Researcher: A tyrosine stands out on one helix of this target, with several binder side chains gathered around it. The protein is the FAD assembly factor SdhE from Alphaproteobacteria.

Target sequence: MLDPRKKRLVYRANYRGFKEADLILGGYAKANIDSMSESEVLMFEELLEAKDHDIYAWITGSQPVPDVYDTPLLARLKAFKPTV

Starting minibinder, 92 residues: SRAERHERRVDDIFFAMFILLTDNGVSKSNPVFRRFERLHARFARAANAFDLAERAGRATPAVARRFIRTLNRIRPLALRLERDIKRYIASQ

A model of the two together, with the target as the first chain:
């Protein structure tokens, strides 16, 4: 059973109201949540405080990534291919 | 802020519903899960619109009151849906 922190992360990642961001963030969270290290959880929680349009723009490369979010997590999100 | 407190209270109900659905293995194709997604989409649209207004410097007291009224309409619907989810799970 996932701890409450990871459960809230999965909820937050899947239900943001922006379909393309939800697919990438939610899909990544579901695929990786069981094996996420504490540092990756912290990086993800921090990223999810940003606005969905900004996150999507960083992932797709349409805006430069601020230094604070230019992390290994973001690199993995850029490479993540959600199942369709 | 008052708008933020109202938003957080509604979001907590949706989080509780998400946990009920997922901990009990309810499929996303199930009508009760689809009801959750539709109502949450309504909440998210309202929250995103208010966030956009705040970022643009246009979250006047009237805009904030309208947002709170929308949250007050959604909240009882969310509580009813949470009850319906619990009943569905109990019947399985």

How do they meet?

Modeller: The structures and binding effects I describe are all inferred by computation, not observed. That tyrosine is target Tyr11. The binder's first helix surrounds it with Asp11, Phe14, Phe15 and Phe18, and also reaches target Lys7 and Arg8. Its second helix covers target Tyr15 and extends to target Lys51 and Asp54. Each variant is compared with the reference, the best design so far.

Researcher: What does F15Q+F18E do to the starting binder?

Modeller: It ranks far worse, with no reliable placement on the target. In the reference, binder Phe15 lies against target Lys7, Arg8 and Tyr11, and binder Phe18 against target Val10, Tyr11 and Tyr15. Replacing both rings with polar groups probably removes much of the buried hydrophobic surface.

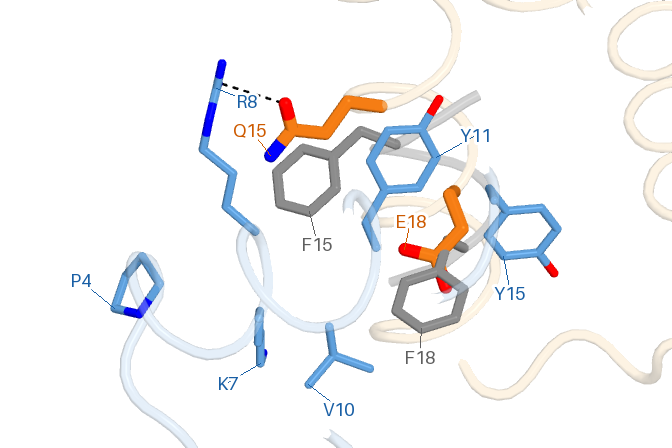
F15Q and F18E near target Lys7, Arg8, Tyr11 and Tyr15, with old side chains gray, new ones orange and target residues blue. Only one of the repeated predictions is pictured each time, with dashes for its possible hydrogen bonds; a bond that most other predictions lack is treated as absent in the text.

Researcher: And F15N+D23E?

Modeller: Predicted affinity is much lower, and the docking is uncertain. Asparagine offers little of binder Phe15's packing surface, while glutamate keeps the charge with which binder Asp23 pairs with target Lys7. I suspect the lost ring, though the edits are not separated.

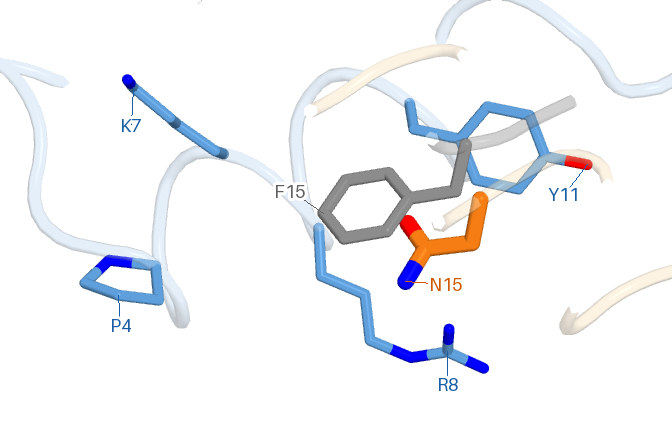
F15N beside target Pro4, Lys7, Arg8 and Tyr11.

Researcher: D11E+F18I keeps an acid and a hydrophobic residue. How does it fare?

Modeller: Far worse in rank, without a trustworthy pose. Binder Asp11 hydrogen-bonds to target Tyr11, and an extra methylene could misplace that acid. At binder position 18, branched isoleucine cannot reproduce a flat ring, so shape may matter at either site.

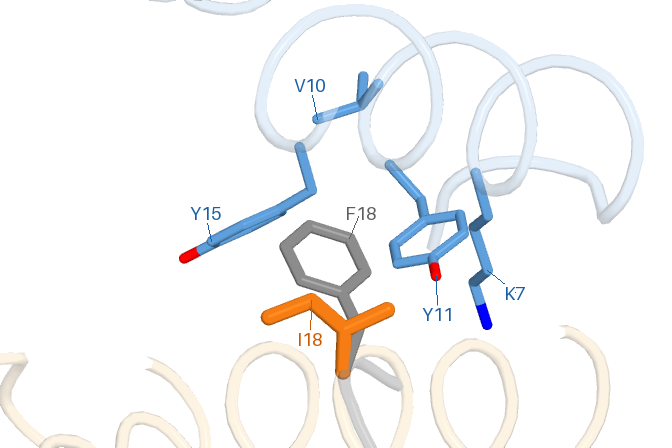
F18I laid onto the reference pose, beside target Lys7, Val10, Tyr11 and Tyr15.

Researcher: What about D23T+A44L?

Modeller: Predicted affinity decreases, and no arrangement is dependable. Threonine cannot keep binder Asp23's salt bridge to target Lys7. Binder Ala44 only grazes target Arg16 and Gly17, and leucine may be too large for that gap.

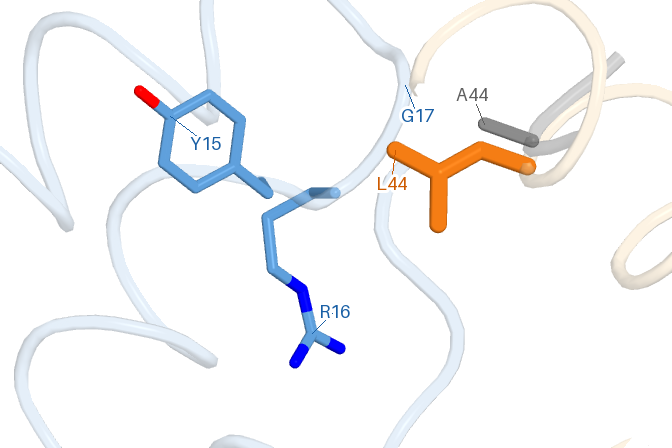
A44L near target Tyr15, Arg16 and Gly17.

Researcher: Suppose the binder carries F18H+E37D.

Modeller: It ranks about the same, so the reference stays. Binder His18 still rests on target Tyr11 and Tyr15, though it loses target Val10. Binder Asp37 keeps Glu37's hydrogen bond to target Tyr15 without the accompanying packing. A flat ring and a hydrogen-bond acceptor seem to preserve the essentials.

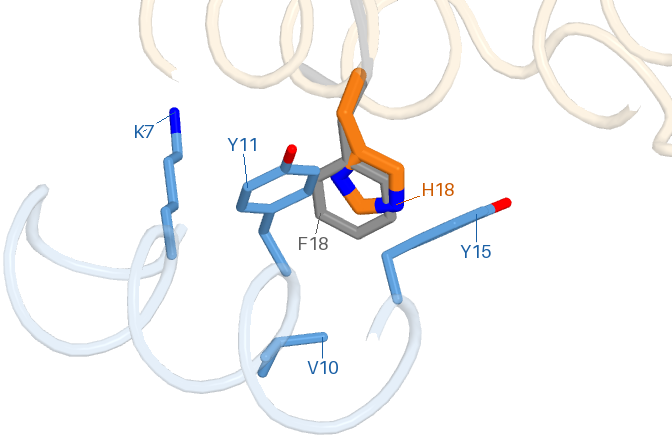
F18H among target Lys7, Val10, Tyr11 and Tyr15.

Researcher: What happens with H40V+N48H?

Modeller: Predicted affinity increases, and this becomes the reference. Binder Val40 keeps contact with target Tyr15 but gives up His40's packing and hydrogen bond with target Tyr11. Binder Asn48 hardly reached the target's loop, whereas His48 settles against target Gly17 and Phe18. That added surface plausibly helps, although neither edit appears alone.

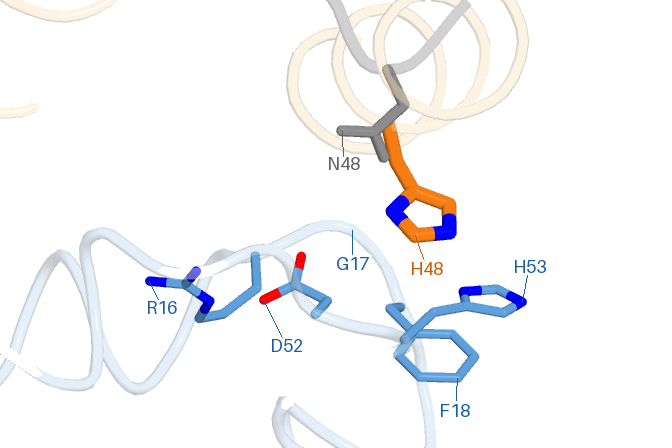
N48H near target Arg16, Gly17, Phe18, Asp52 and His53.

Researcher: On that background, what does D12E+L52E give?

Modeller: A variant that ranks better, so both edits are carried forward. Binder Asp12, salt-bridged to target Arg8 at the start, only brushes it in the reference, and the longer Glu12 restores the bridge. Binder Glu52 hydrogen-bonds to target His53, where leucine simply packed. Binder His48 also gains a hydrogen bond to target Asp52.

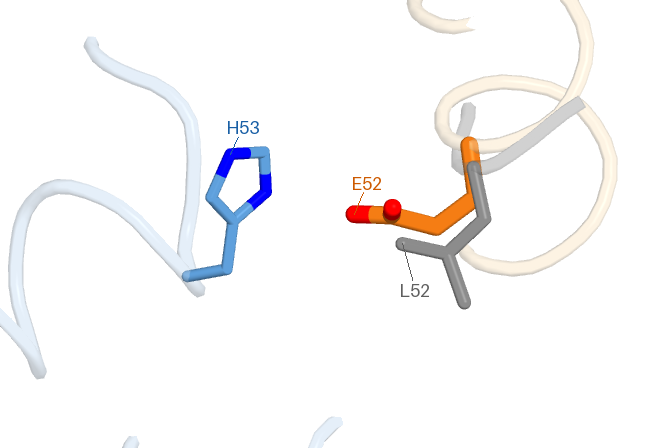
L52E beside target His53.

Researcher: How about I19A+V26S?

Modeller: Predicted affinity is higher, making this the new reference. Binder Ala19 largely gives up isoleucine's contact with target Lys7, and binder Phe18 now packs against that lysine, perhaps because there is more room. Binder position 26, in a loop, has no lasting target contact either way, and binder Glu52 loses its hydrogen bond to target His53. The contacts do not clearly explain the gain.

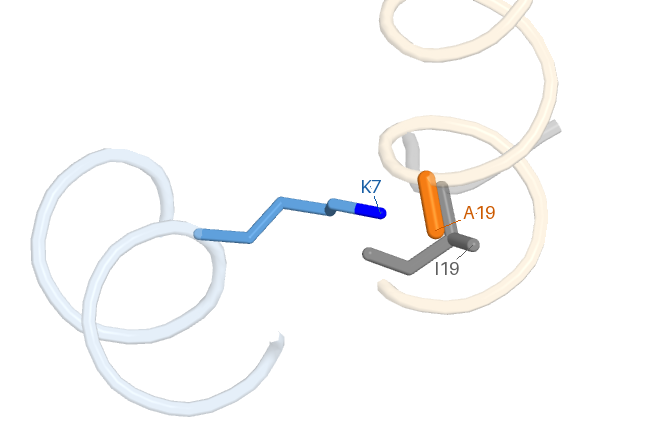
I19A beside target Lys7.

Researcher: And F33W+V40A?

Modeller: That ranks worse. Binder Phe33 skims target Tyr15, while Trp33 makes no consistent contact. Binder Ala40 still touches that tyrosine, but with a smaller side chain than valine. Thinner cover over the ring may be the cost, despite new packing between binder Arg55 and target Lys51.

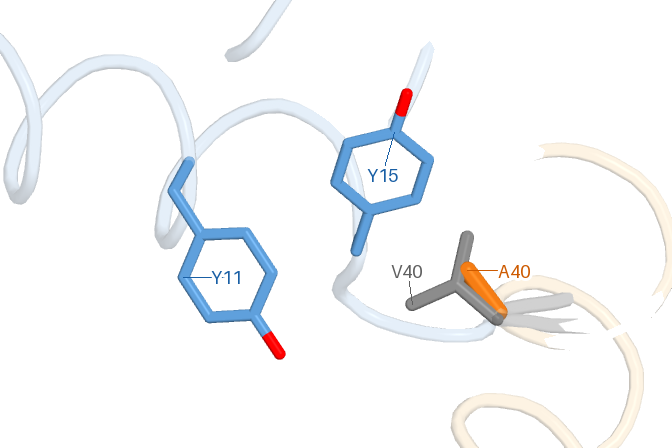
V40A near target Tyr11 and Tyr15.

Researcher: What comes of F14W+E52L?

Modeller: Lower predicted affinity. Binder Trp14 packs against target Tyr11 as phenylalanine did, so the larger ring finds no new partner. Back at binder position 52, leucine fails to hold glutamate's contact with target His53. Binder Thr22 picks up target Lys7, but apparently that does not compensate.

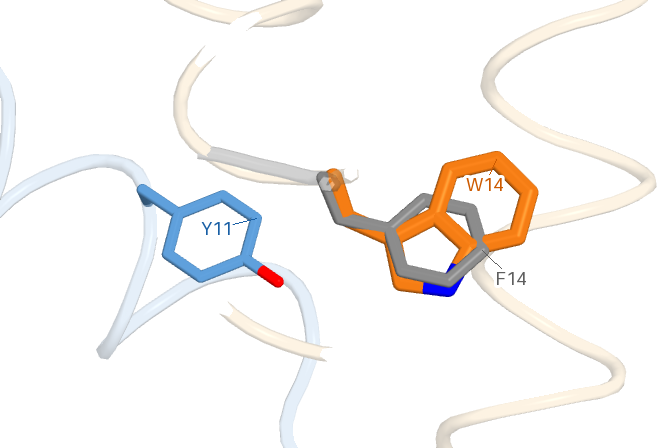
F14W beside target Tyr11.

Researcher: Where does D11N+F18L land?

Modeller: It ranks far worse, and its position on the target is unresolved. Asparagine removes binder Asp11's charge, which could weaken the hydrogen bond to target Tyr11. Leucine replaces binder Phe18, whose ring now spans target Lys7, Val10, Tyr11 and Tyr15. Either could be responsible.

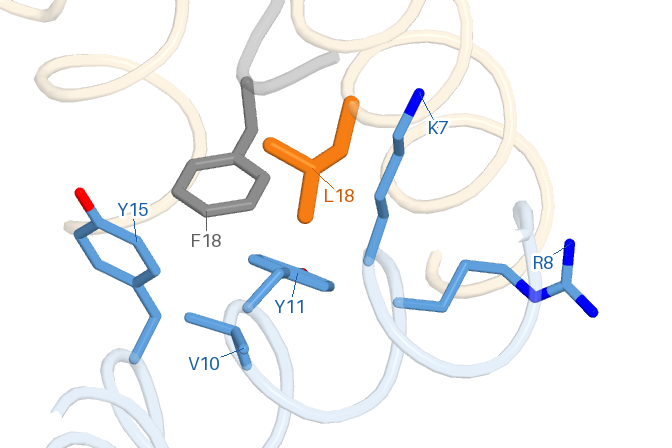
F18L among target Lys7, Arg8, Val10, Tyr11 and Tyr15.

Researcher: What about D11F+H48M?

Modeller: Predicted affinity decreases sharply, with no convincing complex. Phenylalanine cannot supply binder Asp11's hydrogen bond to target Tyr11, and methionine is a poor substitute for binder His48 in bonding to target Asp52. Polar anchors on both binder helices are replaced at once, which may account for the drop.

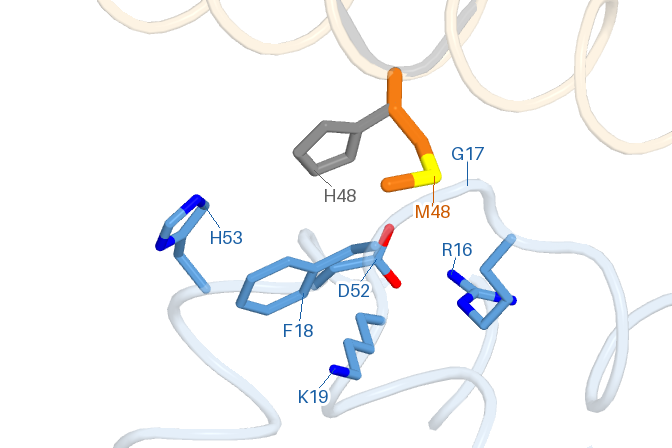
H48M laid onto the reference pose, near target Gly17, Phe18, Asp52 and His53.

Researcher: And if F14W is paired differently, as F14W+F36D?

Modeller: The variant ranks far worse and has no credible pose. Binder Phe36 packs against target Tyr15 in the reference, and aspartate puts a small charged group in that hydrophobic spot. Binder Trp14 still allowed a defined complex earlier, which points toward F36D without isolating it.

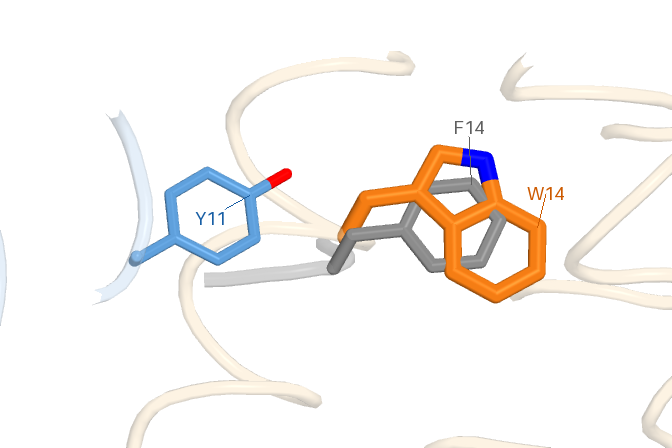
F14W laid onto the reference pose, beside target Tyr11.

Researcher: What does E52N+R55V change?

Modeller: Predicted affinity is essentially unchanged, and the reference stands. Binder Asn52 lets go of target His53. Binder Val55 loses arginine's packing on that histidine and its salt bridge to target Asp54, touching target Lys51 instead. These edge contacts seem exchangeable, perhaps because water competes for exposed charges.

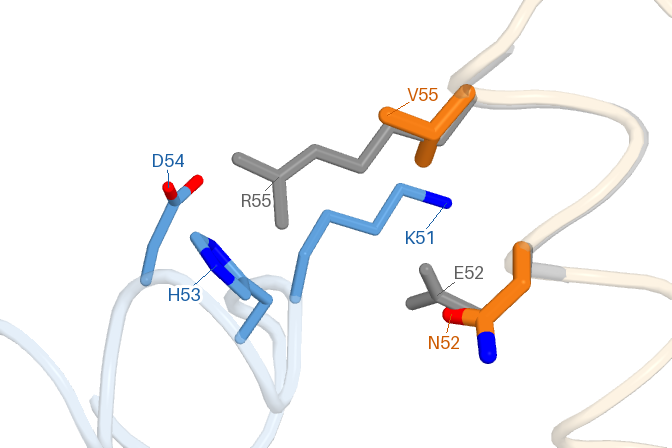
E52N and R55V near target Lys51, His53 and Asp54.

Researcher: How does D11N+D23Y do?

Modeller: Much worse in rank, and the binder cannot be placed with confidence. Binder Asp23 touches target Met1 and pairs with target Lys7, and tyrosine cannot form that salt bridge. With binder Asp11 also neutralized beside target Tyr11, two acids vanish from a face that meets a positively charged target helix, a likely disadvantage.

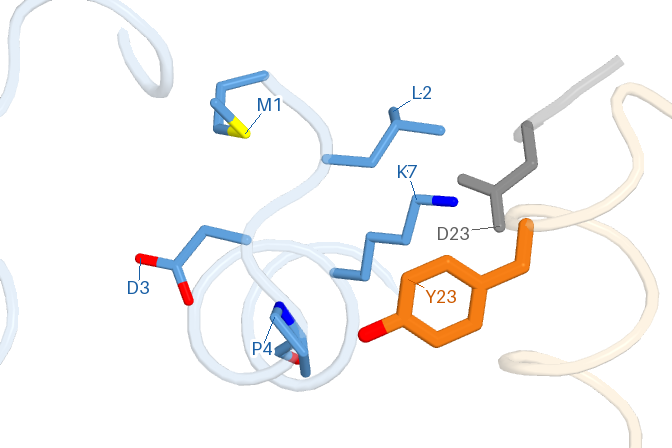
D23Y near target Met1, Pro4 and Lys7.

Researcher: What of F33Y+E37R?

Modeller: Predicted affinity is lower. Binder Tyr33 grazes target Tyr15 just as phenylalanine did. Binder Arg37, however, has no persistent target contact, so Glu37's hydrogen bond and packing with that tyrosine are gone. Together with the tolerated aspartate, this suggests that an acid suits the position. Binder Thr22 again reaches target Lys7.

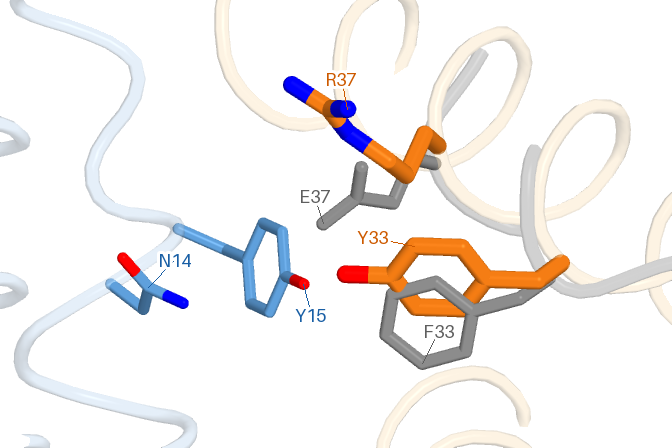
F33Y and E37R near target Asn14 and Tyr15.

Researcher: And E12A+A44P?

Modeller: It ranks far worse. Binder Ala12 loses the salt bridge to target Arg8, although binder Asp11 takes up that arginine. Binder Pro44 presses on target Arg16 and Gly17, which alanine scarcely touched, while binder His48 loses target Phe18. Proline lacks the backbone hydrogen a helix needs, so it may distort the binder's second helix.

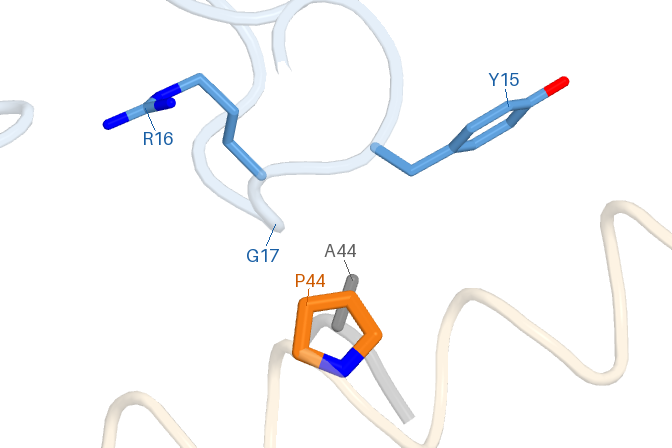
A44P beside target Tyr15, Arg16 and Gly17.

Researcher: What does F18L+A19L do?

Modeller: Predicted affinity decreases steeply. Of binder Phe18's four partners, Leu18 keeps only target Tyr11. Binder Leu19 packs against target Lys7, but binder Asp23 loses target Met1 and binder Glu37 stops packing on target Tyr15. The missing ring and the extra bulk next door may both unsettle the fit.

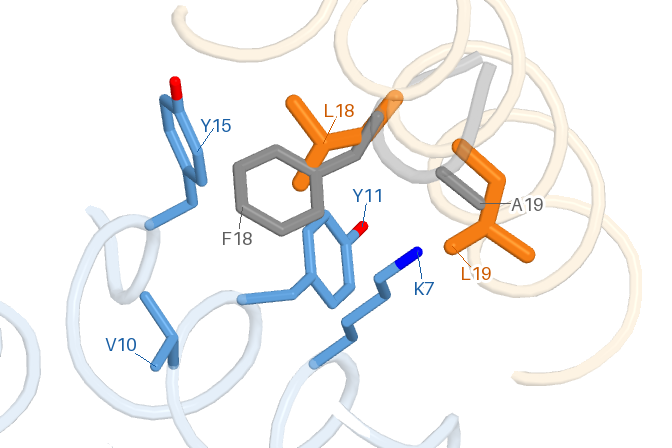
F18L and A19L near target Lys7, Val10, Tyr11 and Tyr15.

Researcher: How about A44H+H48F?

Modeller: That ranks far worse. Binder His44 adds a hydrogen bond to the backbone of target Tyr15 and packs on it and target Arg16, but binder Glu37 loses its packing on the tyrosine. Binder Phe48 retains target Gly17 and Phe18, without histidine's hydrogen bond to target Asp52. Crowding and the lost bond could each outweigh the added contacts.

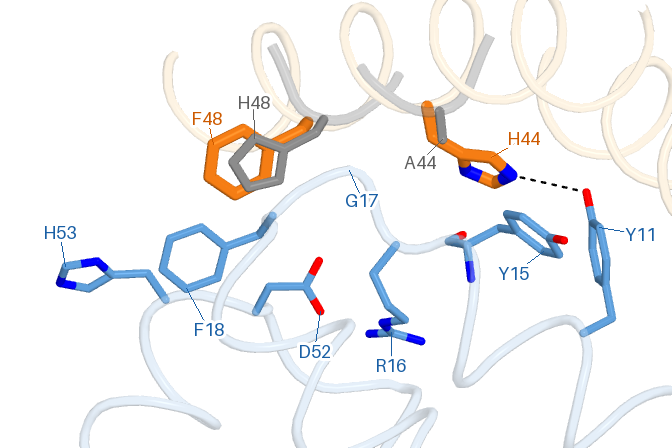
A44H and H48F near target Tyr15, Arg16, Gly17, Phe18 and Asp52.

Researcher: Which design comes out best overall?

Modeller: The reference carrying H40V+N48H, D12E+L52E and I19A+V26S. It ranks far better than the start, and its predicted interface is confident.

Final sequence: SRAERHERRVDEIFFAMFALLTDNGSSKSNPVFRRFERLVARFARAAHAFDEAERAGRATPAVARRFIRTLNRIRPLALRLERDIKRYIASQ

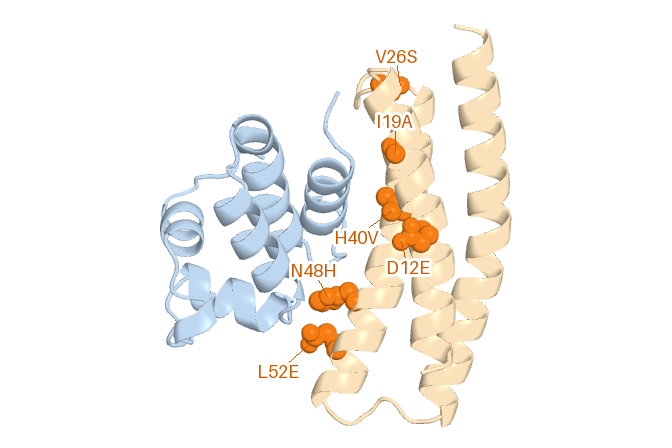
The final complex, with the target pale blue, the binder pale orange and side chains that differ from the start as orange spheres.

Researcher: So what does this target want from a binder?

Modeller: The predictions favor close cover of target Tyr11 and Tyr15, though every edit came with a partner, so single preferences are inferred. On the binder's first helix, that means phenylalanines at 14 and 15, a flat ring at 18, and Asp11 to hydrogen-bond with target Tyr11. Binder Glu12 and Asp23 supply acids for target Arg8 and Lys7, and binder position 19 appears best kept small.

On the binder's second helix, they favor Phe36, Val40 and an acid at 37 around target Tyr15, alanine at 44, and His48, which both packs on the target's loop and hydrogen-bonds to target Asp52. Binder positions 52 and 55 look more forgiving. They disfavor swapping the central rings for aliphatic or small polar side chains, altering Asp11, removing the other anchoring acids, and putting bulk or proline at binder position 44.